Tuning a minibinder against an L,D-transpeptidase domain

The target is an L,D-TPase catalytic domain-containing protein from Pseudomonadota: MTLPERVQRSAAEMFDRRPDAQALVVDVRSQRLYLFEDGDFVGEYPVSTAEKGTGNREGSLQTPLGLHRVDEKIGADAPMGMIFRGRRPTGERAEILTGPDERAARDDVTTRILWLAGLEPGVNQGGDVDSKRRYIYIHGTPEEGRIGRPASHGCVRMTNADVIALFDRVEVGALVDIIE

The starting binder is a 63-residue miniprotein: MIDKEFGERDYNTLERYAKYIEKGEKLDEETIKTLKAVIEKAEKQGMDEELQKYYEIIKKYLQ

Folding the sequences together gives this model.
């Protein structure tokens, strides 16, 4: 096991809470998402979290810390690259940008959406710190060349192939801890 | 910022604050400034039925 101790501790705490749950650890420091099932590590994916770092306040453009759940899954049958707006497919597919410095003209969400809800009142749930009302997702991006470094405006971005793989495996109710 | 055109964040901003307005919330000056900018971006492109609804709620509030 070569996982950071902080990741293992996060997963252990989630399994203490729900012993048979799926658990996701989003580690801002490493820019990776780690998947655990039944207490066992099963996979990892590079991600991009917010360019402005971590923070829970509405309007901060920062990735919120703490315990969340996957509250809704959207896009199950969408083709890779499908652009979503308002959690609905647009019918348009994104051009994938592979260069590390390339930026899309639009703030597009592609392919799949895992919509997170905070589970910590006053930290990421309620008031002006509510991750669900901030529309914090794990989602695909046309900016694949930027995956592995902070580049979002709060959400957790994945490559389009990786978000499909994660989506197909993860159920509504899966726990998600965002740590640094 | 990389947001030259109306995107998902802009959509979600209009949706969030349209719902706050319908619940009777008073929006602060920074939020109003943001909404004015997002409304201008929305006016430069087509709107589906739901987005048009949010747009009209916010536009009325800003009058």
């Amino acid at each position: 096991m070569t996982l950071p101790e902080r990741v293992q501790r996060s997963a252990a705490e989630m399994f203490d809470r729900r012993p048979d749950a799926q658990a996701l650890v989003v580690d801002v420091r490493s820019q990776r998402l780690y998947l655990f099932e039944d207490g066992d590590f099963v996979g990892e994916y590079p991600v991009s979290t917010a360019e402005k770092g971590t923070g829970n306040r509405e309007g901060s453009l920062q990735t919120p810390l703490g315990l969340h759940r996957v509250d809704e899954k959207i896009g199950a049958d969408a083709p890779m690259g499908m652009i979503f707006r308002g959690r609905r497919p647009t019918g348009e597919r994104a051009e994938i940008l592979t260069g590390p410095d390339e930026r899309a003209a639009r703030d597009d969400v592609t392919t799949r959406i895992l919509w997170l809800a905070g589970l910590e009142p006053g930290v990421n749930q309620g008031g002006d710190v509510d991750s669900k009302r901030r529309y914090i997702y794990i989602h695909g991006t046309p900016e694949e060349g930027r995956i592995g470094r902070p580049a979002s405006h709060g959400c957790v971005r994945m490559t389009n192939a990786d978000v499909i793989a994660l989506f197909d495996r993860v159920e509504v109710g899966a726990l998600v801890d965002i740590i640094e | 910022m990389i947001d030259k055109e109306f995107g998902e964040r802009d959509y979600n901003t209009l949706e969030r604050y349209a719902k706050y307005i319908e619940k009777g919330e008073k929006l602060d000056e920074e939020t109003i400034k943001t909404l004015k900018a997002v409304i201008e971006k929305a006016e430069k492109q087509g709107m589906d039925e739901e987005l048009q609804k949010y747009y009209e709620i916010i536009k009325k509030y800003l009058q």

The site is mostly loops and rich in charge. The binder's N-terminal loop lies along the target's Arg103 to Asp107, near His153, while its first helix runs past the target's Arg85 to Arg88, Tyr135, Tyr137 and Glu58. Below, residues numbered up to 50 are the binder's, and higher numbers are the target's.

All structures and binding effects here are computed, and none has been measured. Each design adds mutations to the working design, the best so far, and is compared with it.

Problem: Which way does K4R/F6I/N12Y shift predicted affinity?

Solution: Sharply downward, and the model finds no convincing pose. In the starting design, Lys4 only grazes the target, Phe6 rests on Arg85, and Asn12 hydrogen bonds to Arg87 and Tyr137. A bulky tyrosine may not fit that polar niche, though the three mutations cannot be separated.

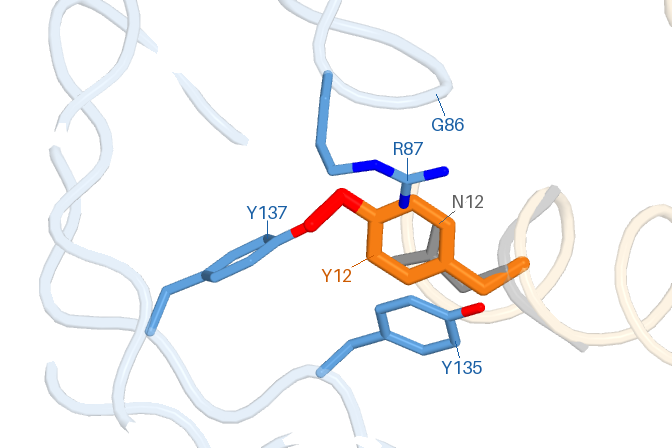
N12Y near the target's Arg87, Tyr135 and Tyr137, with the old side chain gray, the new one orange and target residues blue. In every panel, a dashed line is a polar contact in that particular model; the text counts only contacts that most of the models share.

Problem: Is F6D/E15T/Y17W/Y20A a predicted upgrade over the working design?

Solution: No, it is a large downgrade, with no reliable pose. The mutations remove Phe6's ring from Arg85, the Glu15 charge that pairs with Arg87, and the Tyr17 and Tyr20 hydroxyls that can bond to Glu58. Any of these losses could matter.

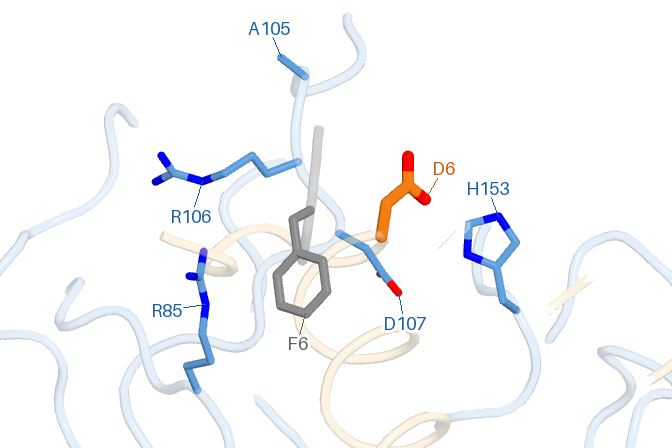
F6D laid onto the earlier design's pose, near the target's Arg85, Arg106 and Asp107.

Problem: Is I2Y/E5A/E15D predicted to bind better, worse or the same?

Solution: Far worse, and its placement is uncertain. Ile2 normally leans on the target's Arg103 and His153, and Glu5 on Arg106. Aspartate keeps Glu15's charge but is a carbon shorter, so it may fall short of Arg87, although this is not tested alone.

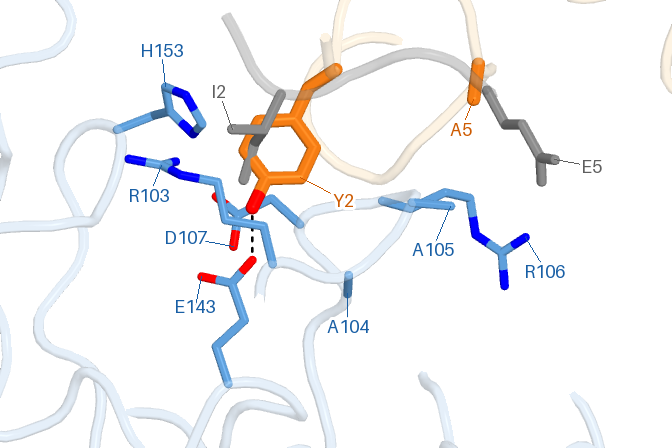
I2Y and E5A beside the target's Arg103, Arg106 and His153.

Problem: Predict the direction in which E5D/G7E/E8V/R9E moves affinity.

Solution: Affinity likely drops steeply, and no dependable complex emerges. Glu8 is a hub, forming a salt bridge with the target's Arg87 and hydrogen bonds to Tyr137 and the Gly86 backbone, none of which a valine side chain can make. R9E also swaps Asp107's salt-bridge partner for a like charge. Both are plausible culprits.

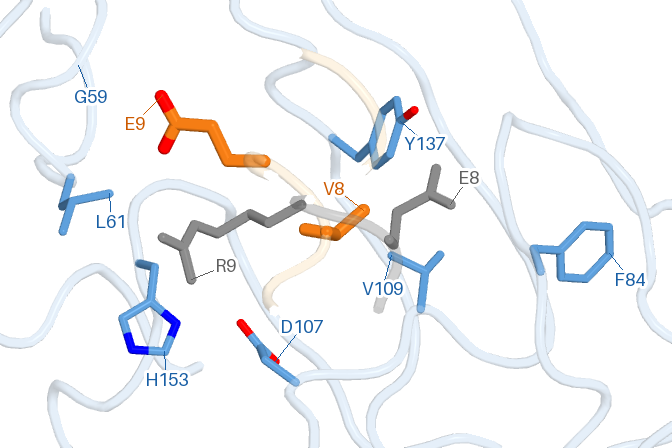
E8V and R9E among the target's Asp107, Val109, Tyr137 and His153.

Problem: Does D3Y improve on the working design's predicted binding?

Solution: Yes, it is an upgrade. Asp3, in the N-terminal loop, sits uncomfortably close to the target's negative Asp107. Tyr3 instead lies against Ala104 through Asp107, Glu143 and His153, and hydrogen bonds to Arg103, Glu143 and Arg157. The gain probably combines relief from repulsion with a well-filled pocket. D3Y joins the working design.

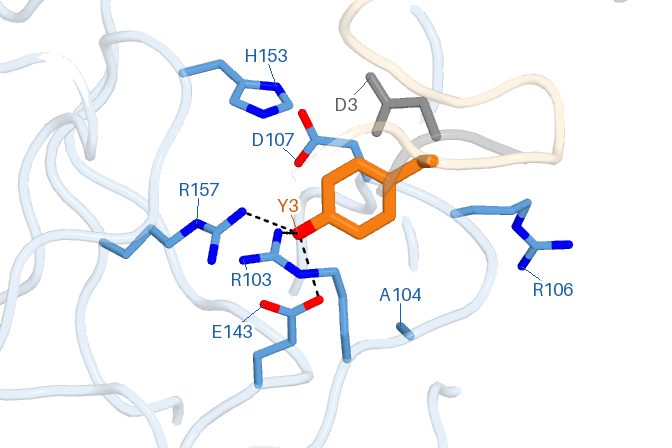
D3Y with the target's Arg103, Asp107, Glu143, His153 and Arg157.

Problem: How does M1L/F6L/G7E/Y11H compare in predicted binding?

Solution: Worse. Glu7 brings a negative charge close to the target's Asp107, the kind of pairing just removed at position 3. Leu1 loses a backbone bond to His153, Leu6 no longer packs against Arg85, and His11 lacks the bond to Arg88. Tyr3 also loses its bond to Arg157, so the blame may be shared.

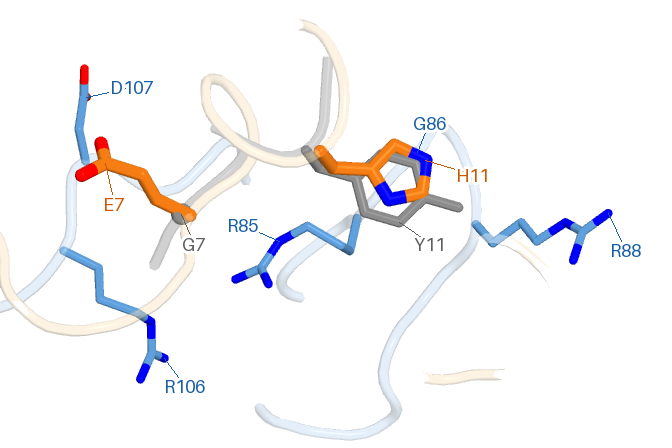
Y11H and G7E near the target's Arg85, Gly86, Arg88 and Asp107.

Problem: Where does M1V/E5Q/E8D/E15K send predicted affinity?

Solution: Far downward, leaving no trustworthy pose. Asp8 may be too short to reach Glu8's partners, and Lys15 puts a positive charge where glutamate paired with the target's Arg87. Disturbing both acids around that arginine is a likelier cause than the loop mutations, but that is an inference.

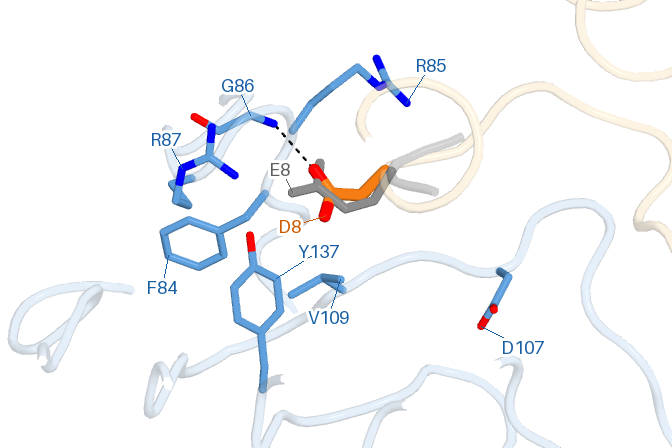
E8D among the target's Gly86, Arg87, Val109 and Tyr137.

Problem: Is E5G an upgrade for predicted binding?

Solution: No, it is a sideways move. Glycine gives up Glu5's packing against the target's Ala105 and Arg106 but keeps the backbone hydrogen bond to Ala105. The side chain appears dispensable. The working design stays as it is.

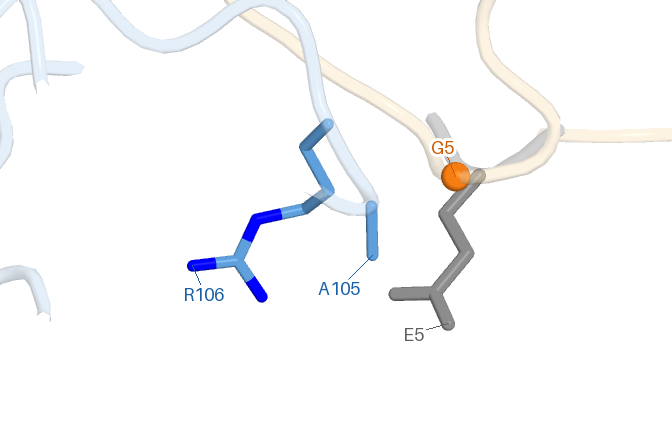
E5G beside the target's Ala105 and Arg106.

Problem: Is Y11N better, worse or the same in predicted binding?

Solution: Worse. Tyr11, on the first helix, covers the target's Arg85 and Gly86 and hydrogen bonds to Arg88. The smaller asparagine keeps only the Arg85 contact, and the binder's Gln45 loses its bond to Arg85 too. The lost coverage, the lost bonds or both could be responsible.

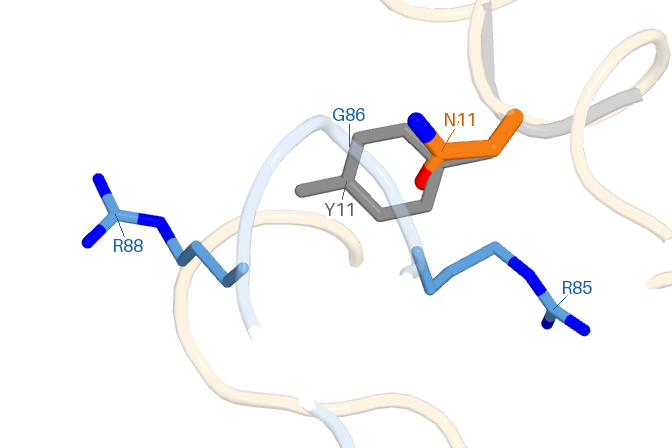
Y11N next to the target's Arg85, Gly86 and Arg88.

Problem: In which direction does Y11H alone shift predicted affinity?

Solution: Neither; affinity is likely about unchanged. Like asparagine, histidine loses the Arg88 bond and Gln45's bond to Arg85, but its ring still covers both Arg85 and Gly86. That suggests a flat ring over this target loop matters more than those bonds. The mutation is not kept here.

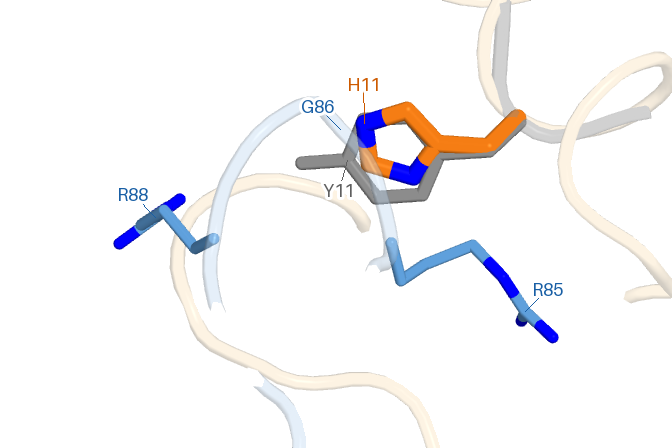
Y11H alongside the target's Arg85, Gly86 and Arg88.

Problem: Does M1Q/F6P/R9H beat the working design in predicted binding?

Solution: No, it is a downgrade. Proline has no backbone NH, and Pro6 loses Phe6's backbone bond to the target's Arg85 along with most of its packing. His9 still touches Leu61 and His153, but neither it nor Gln1 hydrogen bonds to His153 as their predecessors do. Asn12 also lets go of Tyr137. Proline is a reasonable suspect, though not an isolated one.

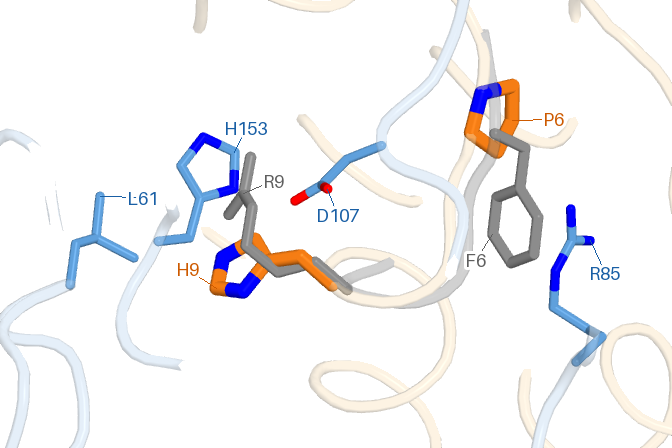
R9H and F6P near the target's Leu61, Arg85 and His153.

Problem: Is E5G/Y11H/R16L expected to bind better, worse or the same?

Solution: Better. Gly5 keeps its backbone bond and His11 its packing. On the first helix, Arg16 lies against the target's Glu58 and Tyr135, whereas Leu16 lies against Glu58 and Arg133, where Tyr20 now packs too. Since the other two mutations are neutral separately, R16L may help by removing a bulky cation near Arg133, but the combination could also be responsible. All three are carried forward.

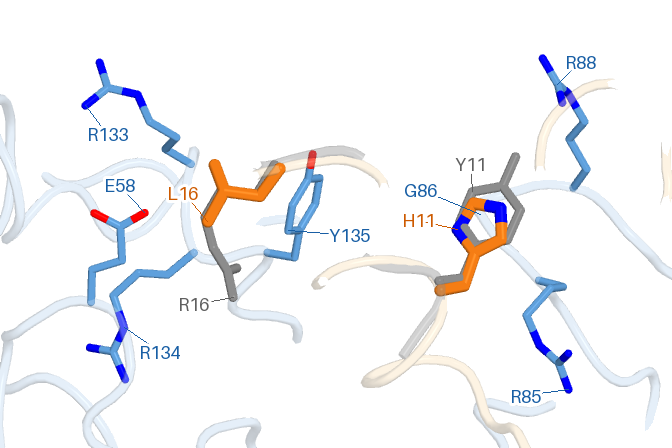
R16L and Y11H with the target's Glu58, Arg85, Gly86, Arg133 and Tyr135.

Problem: What does G7Y/R9L/N12Y do to predicted affinity?

Solution: It falls a long way, and the model cannot settle on a pose. Tyr7 adds bulk where glycine skims the target's loops, Leu9 replaces the arginine against Leu61 and His153, and Tyr12 displaces the asparagine bonded to Arg87 and Tyr137. Both designs containing N12Y fare this badly, which casts suspicion on it without proof.

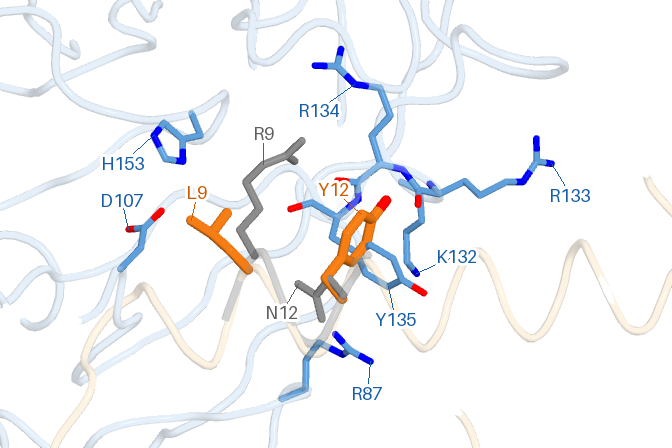
N12Y and R9L laid onto the earlier design's pose, near the target's Arg87, Tyr135 and His153.

Problem: Is I2K/G5Y/E40K a step up in predicted binding?

Solution: No, it is a step down. Lys2 loses Ile2's packing on the target's Arg103. Tyr5 packs on Ala105 and Arg106 but loses the backbone bond to Ala105. Position 40, on the second helix, has no steady target contact either way. The lost backbone bond may matter, as may adding positive charge against an arginine-rich site.

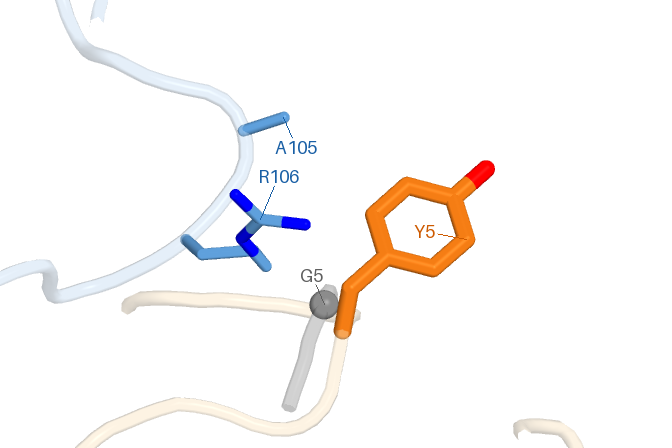
G5Y against the target's Ala105 and Arg106.

Problem: Is G5E predicted to be better, worse or the same?

Solution: About the same. Restoring glutamate recovers the packing on the target's Ala105 and Arg106 and preserves the backbone bond. Again the side chain seems to add little, so the earlier gain does not appear to depend on glycine. The working design keeps Gly5.

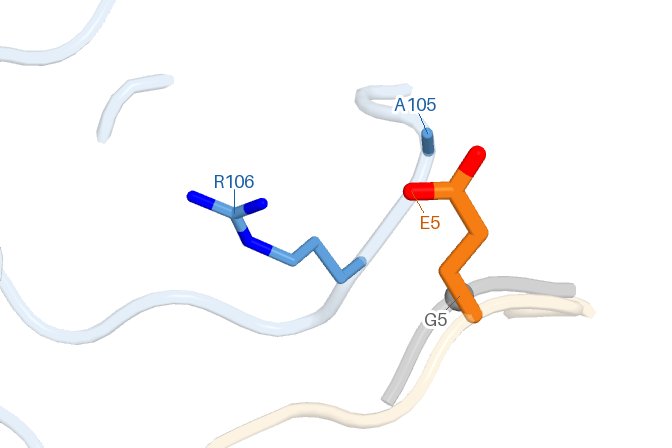
G5E next to the target's Ala105 and Arg106.

Problem: Which way should I2Q/G5H/R9Y/L16K move affinity?

Solution: Neither way; predicted affinity stays about level. Gln2 leaves the target's Arg103, His5 keeps the Ala105 backbone bond, and Tyr9 takes over the packing on Leu61 and His153. Lys16 trades contact with Arg133 for a salt bridge to Glu58. Elsewhere, Phe6 loses its bond to Arg85 while Glu8 gains a salt bridge there. Gains and losses may cancel, and nothing is kept.

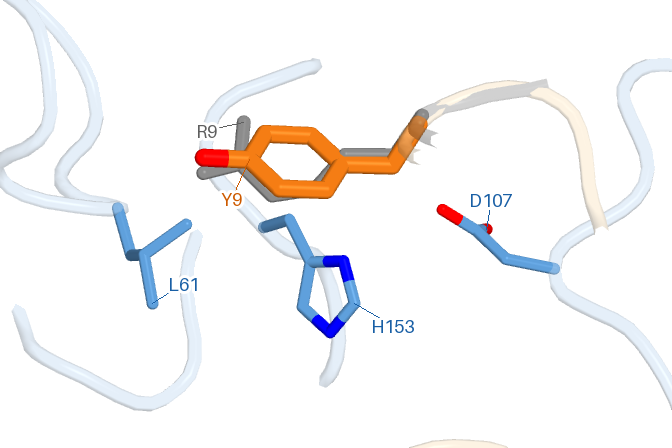
R9Y near the target's Leu61, Asp107 and His153.

Problem: Is M1Q/R9H/Y20K/E25I an upgrade in predicted binding?

Solution: Yes, it is. Lys20, on the first helix, replaces tyrosine's hydrogen bond to the target's Glu58 with a salt bridge, giving up the packing on Glu58 and Arg133. His9 keeps the contacts with Leu61 and His153, and Tyr3 regains a bond to Arg103. Gln1 and Ile25 make no lasting target contact. The new charge pair is an appealing explanation, but no design isolates it. All four enter the working design.

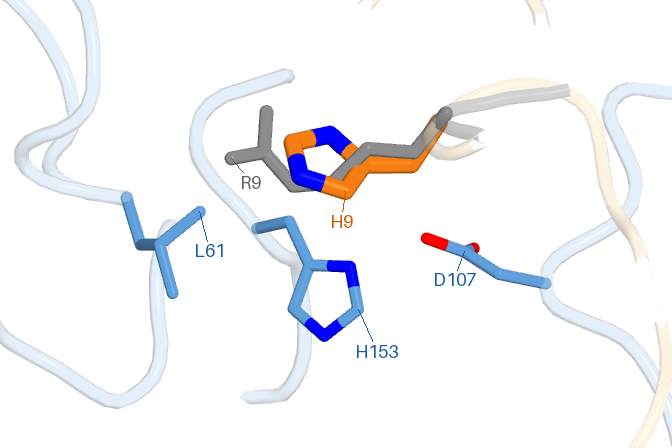
R9H near the target's Leu61, Asp107 and His153.

Problem: Does Y3F come out better, worse or the same in predicted binding?

Solution: Worse. Phenylalanine keeps nearly all of Tyr3's packing but loses the hydrogen bonds to the target's Arg103, Glu143 and Arg157. The two side chains differ only by a hydroxyl, so this is good evidence that the pocket favors a polar tip on the ring. Tyr3 stays.

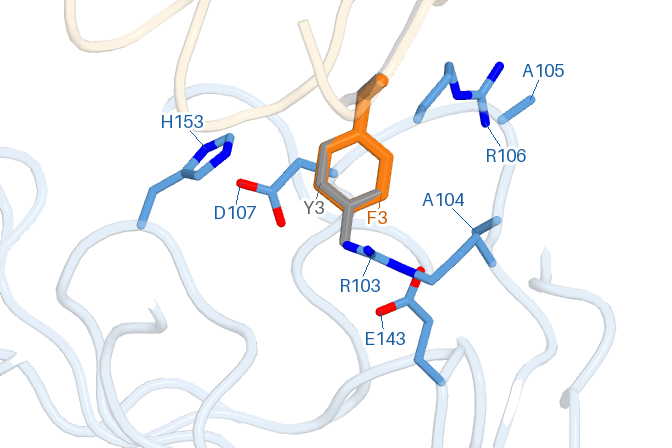
Y3F among the target's Arg103, Glu143, His153 and Arg157.

The best design overall carries M1Q/D3Y/E5G/R9H/Y11H/R16L/Y20K/E25I. It is predicted to bind far better than the start, with a confidently modelled interface.

Its sequence is: QIYKGFGEHDHNTLELYAKKIEKGIKLDEETIKTLKAVIEKAEKQGMDEELQKYYEIIKKYLQ

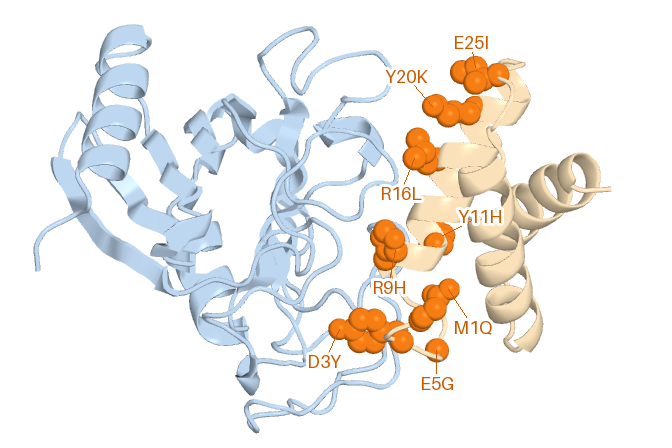
The whole final complex, with the target pale blue, the binder pale orange and side chains that differ from the start as orange spheres.

So what does this target want? The predictions most clearly favor tyrosine at binder position 3, with its ring against the target's Ala104 to Asp107 and His153 and its hydroxyl available to Glu143 and Arg157. They also favor a ring at position 11, tyrosine or histidine, over Arg85 and Gly86. Position 5 accepts glycine or glutamate, both keeping the backbone bond to Ala105.

The remaining preferences rest on grouped mutations. The predictions favor keeping Glu8, Asn12 and Glu15 as a polar network around the target's Arg87, Tyr135 and Tyr137, along with Phe6 and Gly7 in the loop. Position 9 accommodates arginine, histidine or tyrosine against Leu61 and His153, while Leu16 and Lys20 suit the area around Glu58.

They disfavor acids at positions 3 and 7 beside the target's Asp107, shortening or removing the glutamates at 8 and 15, a bulky ring at 12, and proline at 6.